The target is a DUF4878 domain-containing protein from an unclassified Anaerobiospirillum.

Target sequence: MMKFIRNTLTAAALALALTACGEPTQQVCATYIEGIYGNDPAKVMSTFNTNDAAPEKVREVHGKLKLILDEGQKEIAKRGGMDSYEIVDEKRAGNEALVTVKVKFKDGSVDEHQVPLVKVKGKWYVTNM

Starting minibinder sequence: DEEEEIEELLEELSELIKELAKRQVKRYKRFFGIDEEEDEEEVFERFSSLIGLISYPVREARRNGGRGNIEIIRNLKDLIKLLLQ

Predicted starting complex, target first:
């Protein structure tokens, strides 16, 4: 029963995500925000274009990112952690996009971020952090 | 001396942030009218959730001379340098 229910829900959730997903830019931005506020450097790295980067550079960026995210959690924790986030705007010009995200913290405070994206060979990436 | 090292790090970080801000202004000027007279650090925070998140340690370092935050400032500087390559 539980195994069948989990498999059914997983398949349904995947189908809904594919059909109910907004723009790919918003999906990449959501992954980026979730990675930052969830202290998940691998998830953040997955939104960057590392295709042309040397493996040593990728490892250095990942290592620095981990340290910076660990430090950032102190400020996030002071505000009670992220409660929710909402994509409130997207502007696009060709292979460039700018997604505006509002992050609400559990203490009621709000930050607004503008996430720059570029499209390279059909895929969107966060650029210039 | 540690205080001199911190001041040099903050100056270098400020210049790297200005360079990133200039790249963002050039890239997205037509979208929301950013101009060169804006505070580069504030502009950069708007364009980068990651840098915006950790801008507090940078501001704390400027207020109290960087004590307790020097390693994070170094790590941030190094990350920005890697991204500017």
């Amino acid at each position: 029963m539980m195994k069948f229910i989990r498999n059914t829900l997983t398949a349904a959730a995947l189908a809904l995500a594919l059909t109910a997903c907004g723009e790919p830019t918003q999906q990449v931005c959501a992954t980026y925000i979730e990675g930052i506020y969830g202290n998940d450097p691998a998830k953040v790295m997955s939104t960057f274009n590392t295709n042309d980067a040397a493996p040593e550079k990728v490892r250095e960026v990942h290592g620095k990112l981990k340290l910076i995210l660990d430090e950032g959690q102190k400020e996030i924790a002071k505000r009670g952690g992220m409660d929710s986030y909402e994509i409130v705007d997207e502007k696009r010009a060709g292979n460039e996009a700018l997604v505006t995200v509002k992050v609400k913290f559990k203490d009621g405070s709000v930050d607004e971020h503008q996430v720059p994206l570029v499209k390279v060979k059909g895929k969107w990436y966060v650029t210039n952090m | 001396d540690e205080e001199e090292e911190i001041e040099e790090l903050l100056e270098e970080l400020s210049e790297l942030i200005k360079e990133l801000a200039k790249r963002q202004v050039k890239r997205y000027k037509r979208f929301f009218g950013i101009d060169e007279e804006e505070d580069e650090e504030e502009v950069f925070e708007r364009f980068s959730s990651l840098i915006g998140l950790i801008s507090y340690p940078v501001r704390e370092a400027r207020r109290n001379g960087g004590r307790g935050n020097i390693e994070i400032i170094r790590n941030l500087k190094d990350l920005i340098k890697l991204l500017l390559q």

Every structure and every effect on binding described here is a computed prediction, presumably reasonable but not measured.

In the first trial, introducing arginine 27 to glutamate and leucine 79 to valine into the binder sharply decreases its predicted affinity. The variant finds no reliable placement on the target. Binder Arg27 had rested against target Glu96, so a glutamate there may be repelled. Valine also shortens a side chain that reached the target's Val61, Lys64, Ile68 and Met129. Either mutation could be responsible, and the starting design remains the incumbent, the best so far.

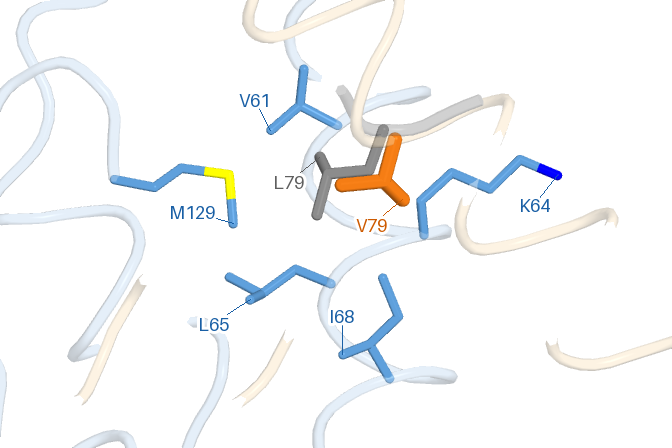
Leucine 79 to valine, overlaid on the earlier pose near target Val61, Lys64, Ile68 and Met129, with the old side chain gray, the new one orange and target residues blue. Dashes in these pictures mark polar contacts in a single prediction; a bond that most other predictions lack is treated as absent in the text.

Trial 2 changes tyrosine 56 to lysine, proline 57 to leucine, asparagine 75 to arginine and leucine 82 to arginine. Seemingly, modelled affinity is far lower than the incumbent's. No dependable complex emerges. Binder Asn75 had hydrogen-bonded to target Lys64, while binder Leu82 lay against target Glu60 and Val61. Arginines here bring positive charge toward the target's Lys57 and Lys64, a plausible but unisolated cause.

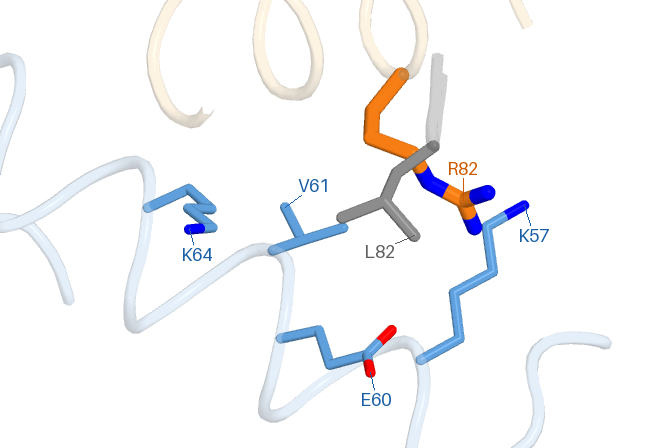
Leucine 82 to arginine, overlaid on the earlier pose near target Lys57, Glu60, Val61 and Lys64.

In trial 3, the serine 49 to proline variant is predicted to behave much like the incumbent. At the start of the binder's third helix, where proline is usually tolerated, the ring keeps serine's contacts with target Tyr32 and His113 and adds Ile33 and Val115. The extra contact brings no clear gain, and serine stays.

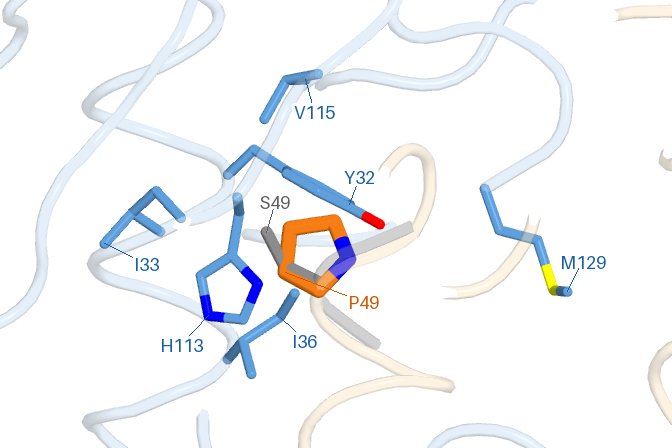
Serine 49 to proline beside target Tyr32, Ile33, His113 and Val115.

Introducing arginine 30 to alanine and leucine 83 to asparagine in trial 4 greatly decreases computed affinity. The binder's placement becomes uncertain. Its Arg30 had only grazed target Ala93, whereas its Leu83 leaned on target Met129. A polar amide may suit that greasy neighbor poorly, though the two mutations cannot be separated.

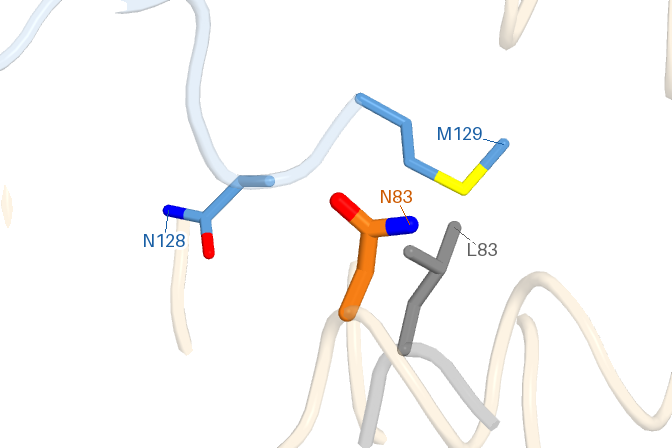
Leucine 83 to asparagine near target Asn128 and Met129.

Trial 5 makes leucine 83 to methionine alone, and predicted affinity seems about the same. The flexible methionine holds no consistent contact with the target, so leucine's touch on target Met129 appears dispensable, at least when the replacement is long and nonpolar. The incumbent stands.

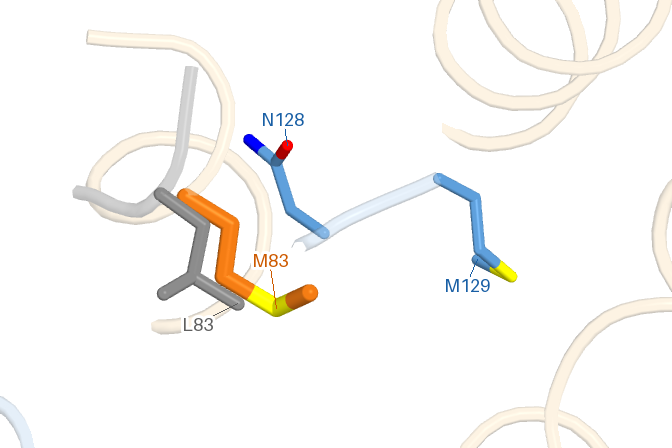
Leucine 83 to methionine near target Asn128 and Met129.

The trial 6 variant, with tyrosine 28 to leucine, arginine 46 to lysine, leucine 79 to glutamine and leucine 82 to phenylalanine, is modelled as a severely compromised binder. It has no trustworthy pose. Binder Tyr28 had touched target Pro116, and binder Arg46 had only brushed target Gln114. Suspicion falls more naturally on the fourth helix, where glutamine puts a polar group against target Val61, Ile68 and Met129, and phenylalanine may crowd target Glu60 and Val61.

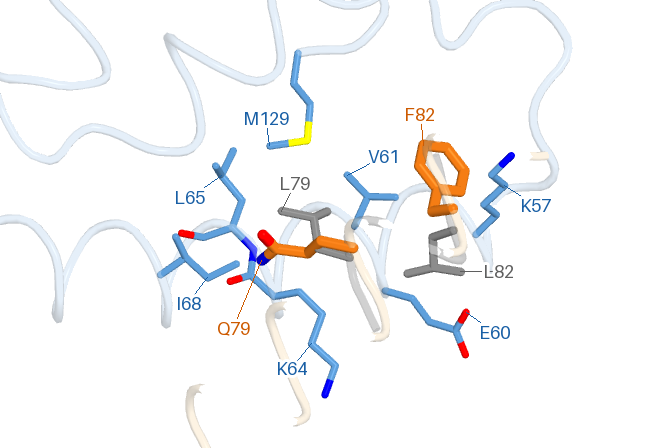
Leucine 79 to glutamine and leucine 82 to phenylalanine, overlaid on the earlier pose near target Glu60, Val61, Lys64, Ile68 and Met129.

Introducing tyrosine 56 to arginine in trial 7 increases predicted affinity. The tyrosine, on the binder's third helix, scarcely reached target Glu75 and Lys78. Arginine forms a salt bridge with Glu75, which presumably outweighs the like charge of Lys78 nearby. Binder Phe32 also gains contact with target Arg92, Glu96 and Ala97. This variant becomes the incumbent.

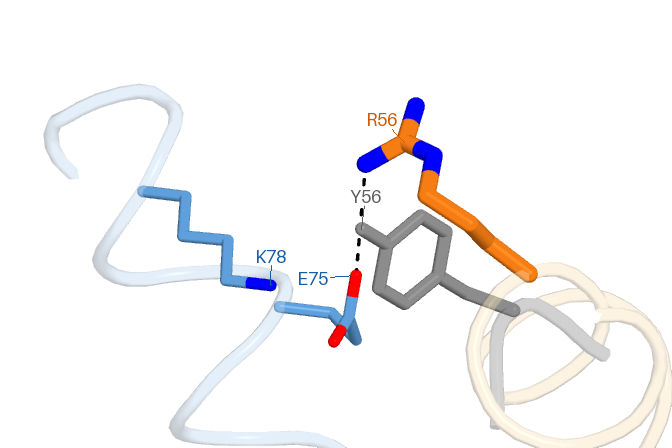
Tyrosine 56 to arginine beside target Glu75 and Lys78.

Trial 8 pairs tyrosine 28 to leucine with serine 49 to proline, and computed affinity appears higher than the incumbent's. Binder residue 28 gives up target Pro116 and a hydrogen bond to the Leu117 backbone, settling instead against target Leu98. Binder Pro49 loses serine's hydrogen bond to target His113 but adds contact with Val115. Proline alone was neutral on the starting design, which hints at the leucine or the combination. Both mutations are carried forward.

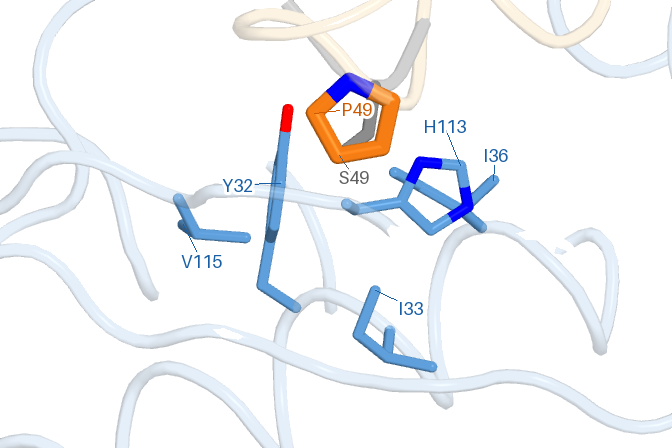
Serine 49 to proline beside target Tyr32, His113 and Val115.

With glutamine 24 to alanine, phenylalanine 32 to leucine, leucine 53 to lysine and aspartate 78 to leucine, the trial 9 variant is predicted to be a much weaker binder. It cannot be placed with confidence. The mutations remove binder Gln24's hydrogen bond to the target Met129 backbone and binder Asp78's salt bridge with target Lys64. They also take an aromatic ring off the target's strands and put a charge where binder Leu53 met target Gly72 and Ile76. Any of these could contribute.

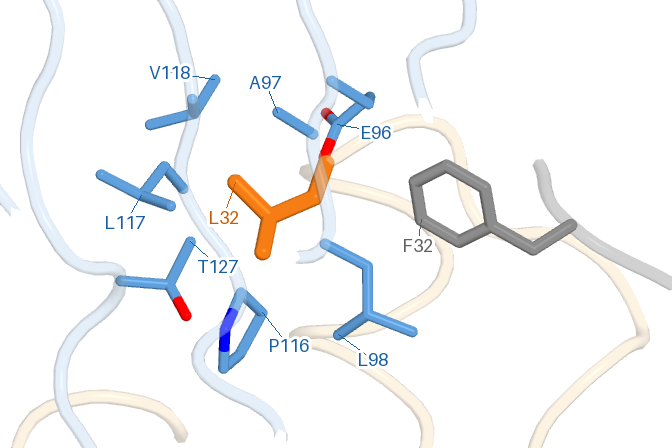
Phenylalanine 32 to leucine, overlaid on the earlier pose near target Glu96, Ala97 and Leu98.

Introducing proline 49 to tyrosine and leucine 83 to threonine in trial 10 decreases modelled affinity. Yet binder Tyr49 newly reaches target Ile33, Ile36 and Tyr37, hydrogen-bonding to the last, and binder Thr83 still touches target Met129. Elsewhere, the binder's Arg27, Leu28 and Gln85 lose contacts. The bulky ring may displace the binder, or threonine may be too small and polar. A richer local interface need not mean a better design.

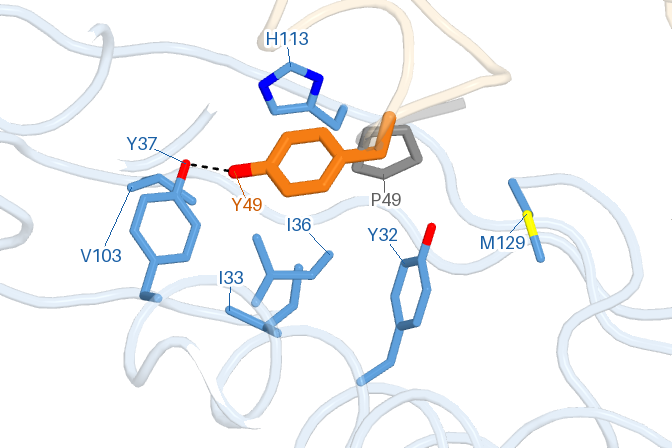
Proline 49 to tyrosine among target Tyr32, Ile33, Ile36, Tyr37 and His113.

Trial 11 combines phenylalanine 32 to isoleucine, proline 57 to isoleucine, glycine 65 to methionine and isoleucine 72 to valine. Predicted affinity is seemingly unchanged. Binder Ile32 largely withdraws from the target's strands, but neighboring Phe31 picks up target Lys91 and Arg92, perhaps compensating. Binder residue 57 moves from target Glu75 to Glu71 and Gly72. The binder's Val72 keeps target Glu71, and its Met65 makes no lasting contact. None of these mutations is kept.

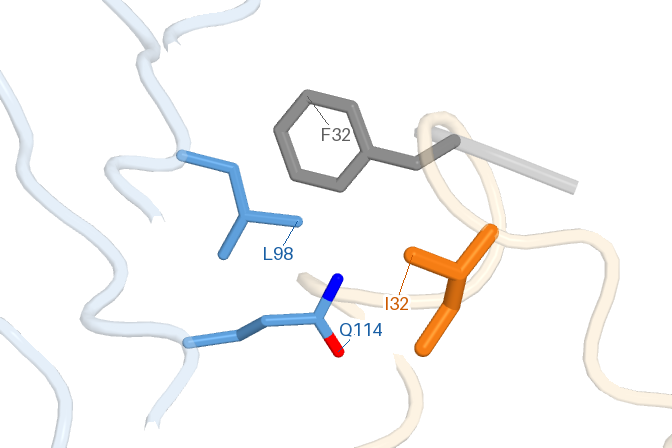
Phenylalanine 32 to isoleucine near target Leu98 and Gln114, with the old binder overlaid on the new pose.

The trial 12 variant carries leucine 53 to phenylalanine, arginine 56 to tryptophan, leucine 79 to proline and leucine 82 to isoleucine, and is computed to be a badly compromised binder. The pose shifts. Binder Phe53 reaches more of the target's helices, but Trp56 trades the salt bridge with target Glu75 for a hydrogen bond and packing. Binder Pro79 loses target Val61 and Met129, and Ile82 retains only target Val61. A proline within the fourth helix probably distorts it, although its effect is not isolated.

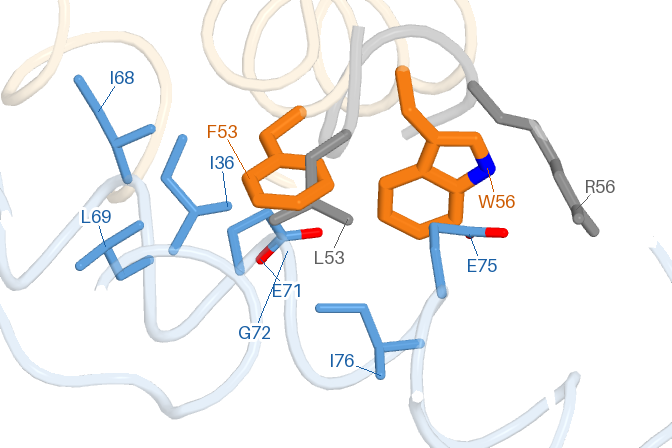
Leucine 53 to phenylalanine and arginine 56 to tryptophan near target Ile36, Ile68, Leu69, Glu71, Glu75 and Ile76.

Introducing isoleucine 54 to valine in trial 13 leaves predicted affinity essentially unchanged. Both side chains sit against target Ile68 and Glu71, so isoleucine's extra carbon apparently matters little. The incumbent is retained.

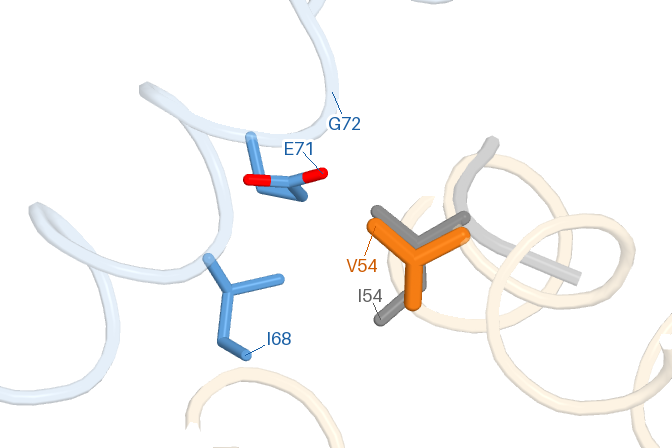
Isoleucine 54 to valine beside target Ile68 and Glu71.

Trial 14 brings leucine 53 to methionine and leucine 83 to alanine, and modelled affinity appears lower than the incumbent's. Binder Met53 keeps target Gly72 and exchanges Ile76 for Ile36. Binder Ala83 still touches target Met129, but nearby Gln85 loses its backbone hydrogen bond to target Lys57, as it did in the variant with Thr83. A small residue at 83 may support the binder's end less well.

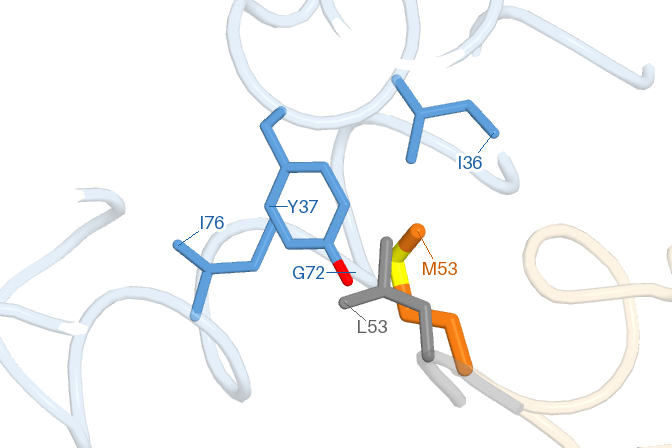
Leucine 53 to methionine near target Ile36, Gly72 and Ile76.

In trial 15, the variant with arginine 27 to glutamine and glutamine 85 to proline is predicted to bind far more weakly. Neutral Gln27 cannot keep the binder's salt bridge with target Glu96, and it also loses target Thr127. At the binder's tip, Pro85 drops the backbone hydrogen bond to target Lys57. Widely separated anchors loosen together, and their shares in the loss are unknown.

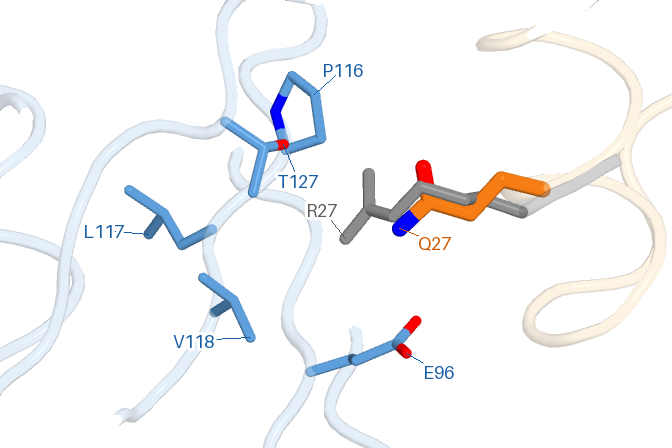
Arginine 27 to glutamine near target Glu96 and Thr127.

Introducing leucine 53 to methionine by itself in trial 16 leaves computed affinity about where it was. Binder Met53 keeps target Gly72 and Ile76 and extends to Ile36 and Leu69, so this hydrophobic patch seems to accept either residue. That points to Ala83, alone or in combination, as the liability in trial 14. Leucine stays.

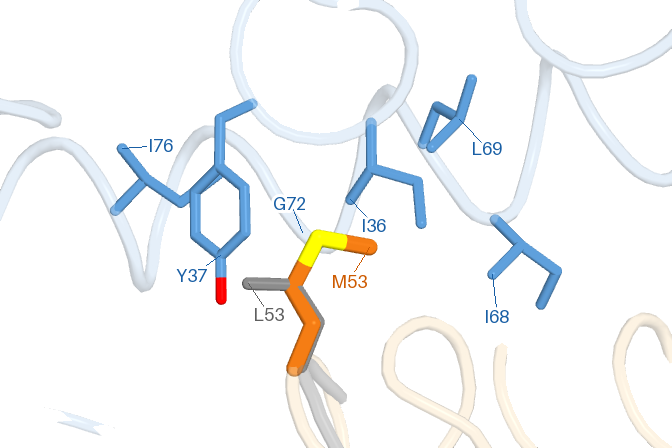
Leucine 53 to methionine among target Ile36, Leu69, Gly72 and Ile76.

Trial 17 makes arginine 27 to phenylalanine, arginine 46 to lysine, glutamate 60 to lysine and leucine 83 to phenylalanine. Seemingly, predicted affinity is higher than the incumbent's. Binder Phe27 forfeits the salt bridge but spreads across target Glu96, Ala97, Leu98, Pro116 and Thr127. Binder Phe83 reaches beyond target Met129 to Phe48, Thr127 and Asn128, while the binder's Leu20 and Arg23 gain hydrogen bonds to that same terminal loop. Binder Lys46 loses a backbone hydrogen bond with target Gln114, and Lys60 stays clear of the target. Nonpolar surface buried by the rings is the likeliest explanation, though no mutation is isolated. All four enter the new incumbent.

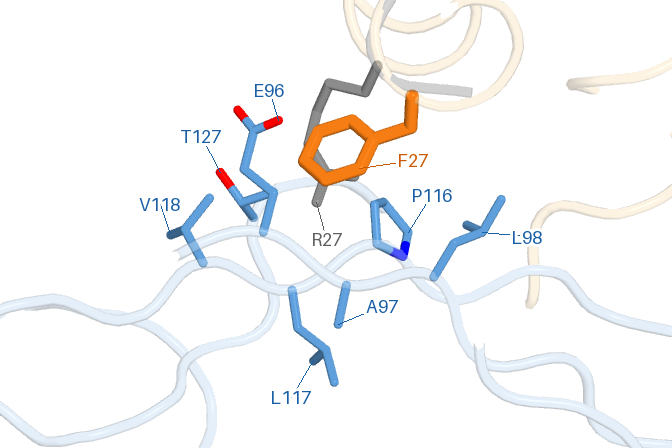
Arginine 27 to phenylalanine near target Glu96, Ala97, Leu98, Pro116 and Thr127, with the old binder overlaid on the new pose.

The trial 18 variant, with proline 57 to isoleucine and glutamate 71 to lysine, is modelled as a poorer binder. Binder Ile57 again moves from target Glu75 to Glu71 and Gly72, while the binder's own residue 71 has no stable contact before or after. The binder's Leu20 and Arg23 lose their hold on the target's terminal loop. Since Ile57 also appeared in neutral trial 11, the local contacts do not readily explain the decline.

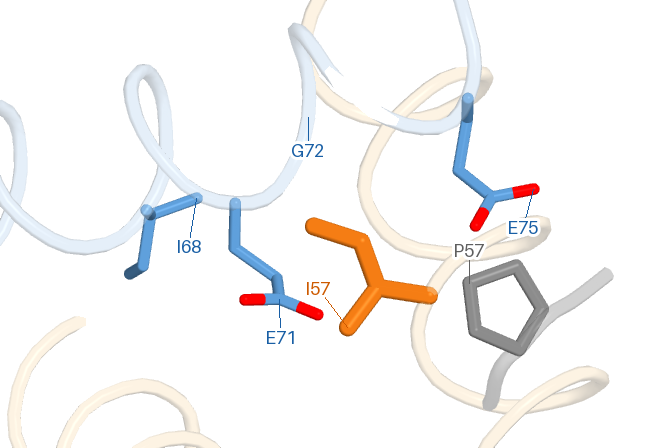
Proline 57 to isoleucine near target Glu71, Gly72 and Glu75.

Introducing arginine 30 to tyrosine and proline 57 to tyrosine in trial 19 greatly decreases predicted affinity. In the incumbent, binder Arg30 forms a salt bridge with target Glu96 and a hydrogen bond to the Ala93 backbone. Tyrosine supplies neither. Binder Tyr57 moves from target Glu75 to Glu71, and the whole pose shifts. Losing the arginine is a plausible cause, but so is the added bulk at 57.

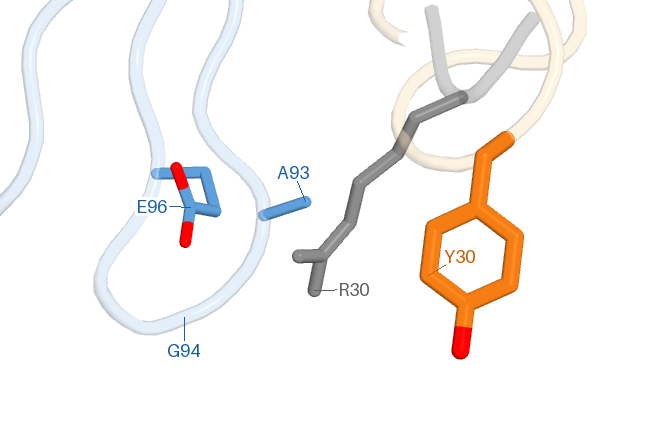
Arginine 30 to tyrosine near target Ala93 and Glu96.

The best design overall is that of trial 17, with a confidently modelled interface and far better predicted binding than the start. It carries Phe27, Leu28, Lys46, Pro49, Arg56, Lys60 and Phe83.

Final sequence: DEEEEIEELLEELSELIKELAKRQVKFLKRFFGIDEEEDEEEVFEKFSPLIGLISRPVRKARRNGGRGNIEIIRNLKDLIKLFLQ

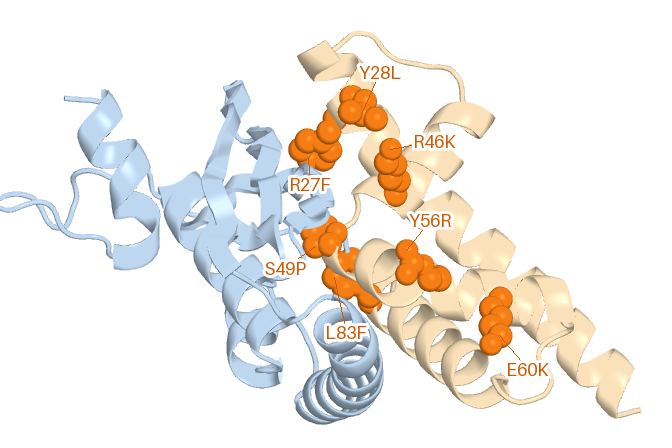
The final complex, with the target pale blue, the binder pale orange and side chains that differ from the start as orange spheres.

The predictions favor a broad hydrophobic interface edged with complementary charges. On the binder's first helix, Phe27, Phe31 and Phe32 cover the target's strands around Leu98, though position 32 tolerates isoleucine in one combination. Binder Lys26 and Arg30 pair with target Glu96. On the third helix, they favor a compact residue at 49 and nonpolar side chains at 50, 53 and 54, facing target Tyr32, Ile36, Ile68 and Ile76. Arginine at binder position 56, near target Glu75, is the only gain traced to a single mutation, although its salt bridge is not a steady feature of the final model.

On the fourth helix, the predictions favor keeping Asn75 and Asp78 beside target Lys64, leucines at 79 and 82, and a large nonpolar residue at 83 near the target's terminal loop. They caution against small or polar residues at binder positions 79 and 83, proline within that helix, positive charge facing target Lys64 or the patch around Ile76, and giving up the arginine at 30 or replacing the one at 27 with glutamate or glutamine. These cautions come from combined mutations, so each remains an inference.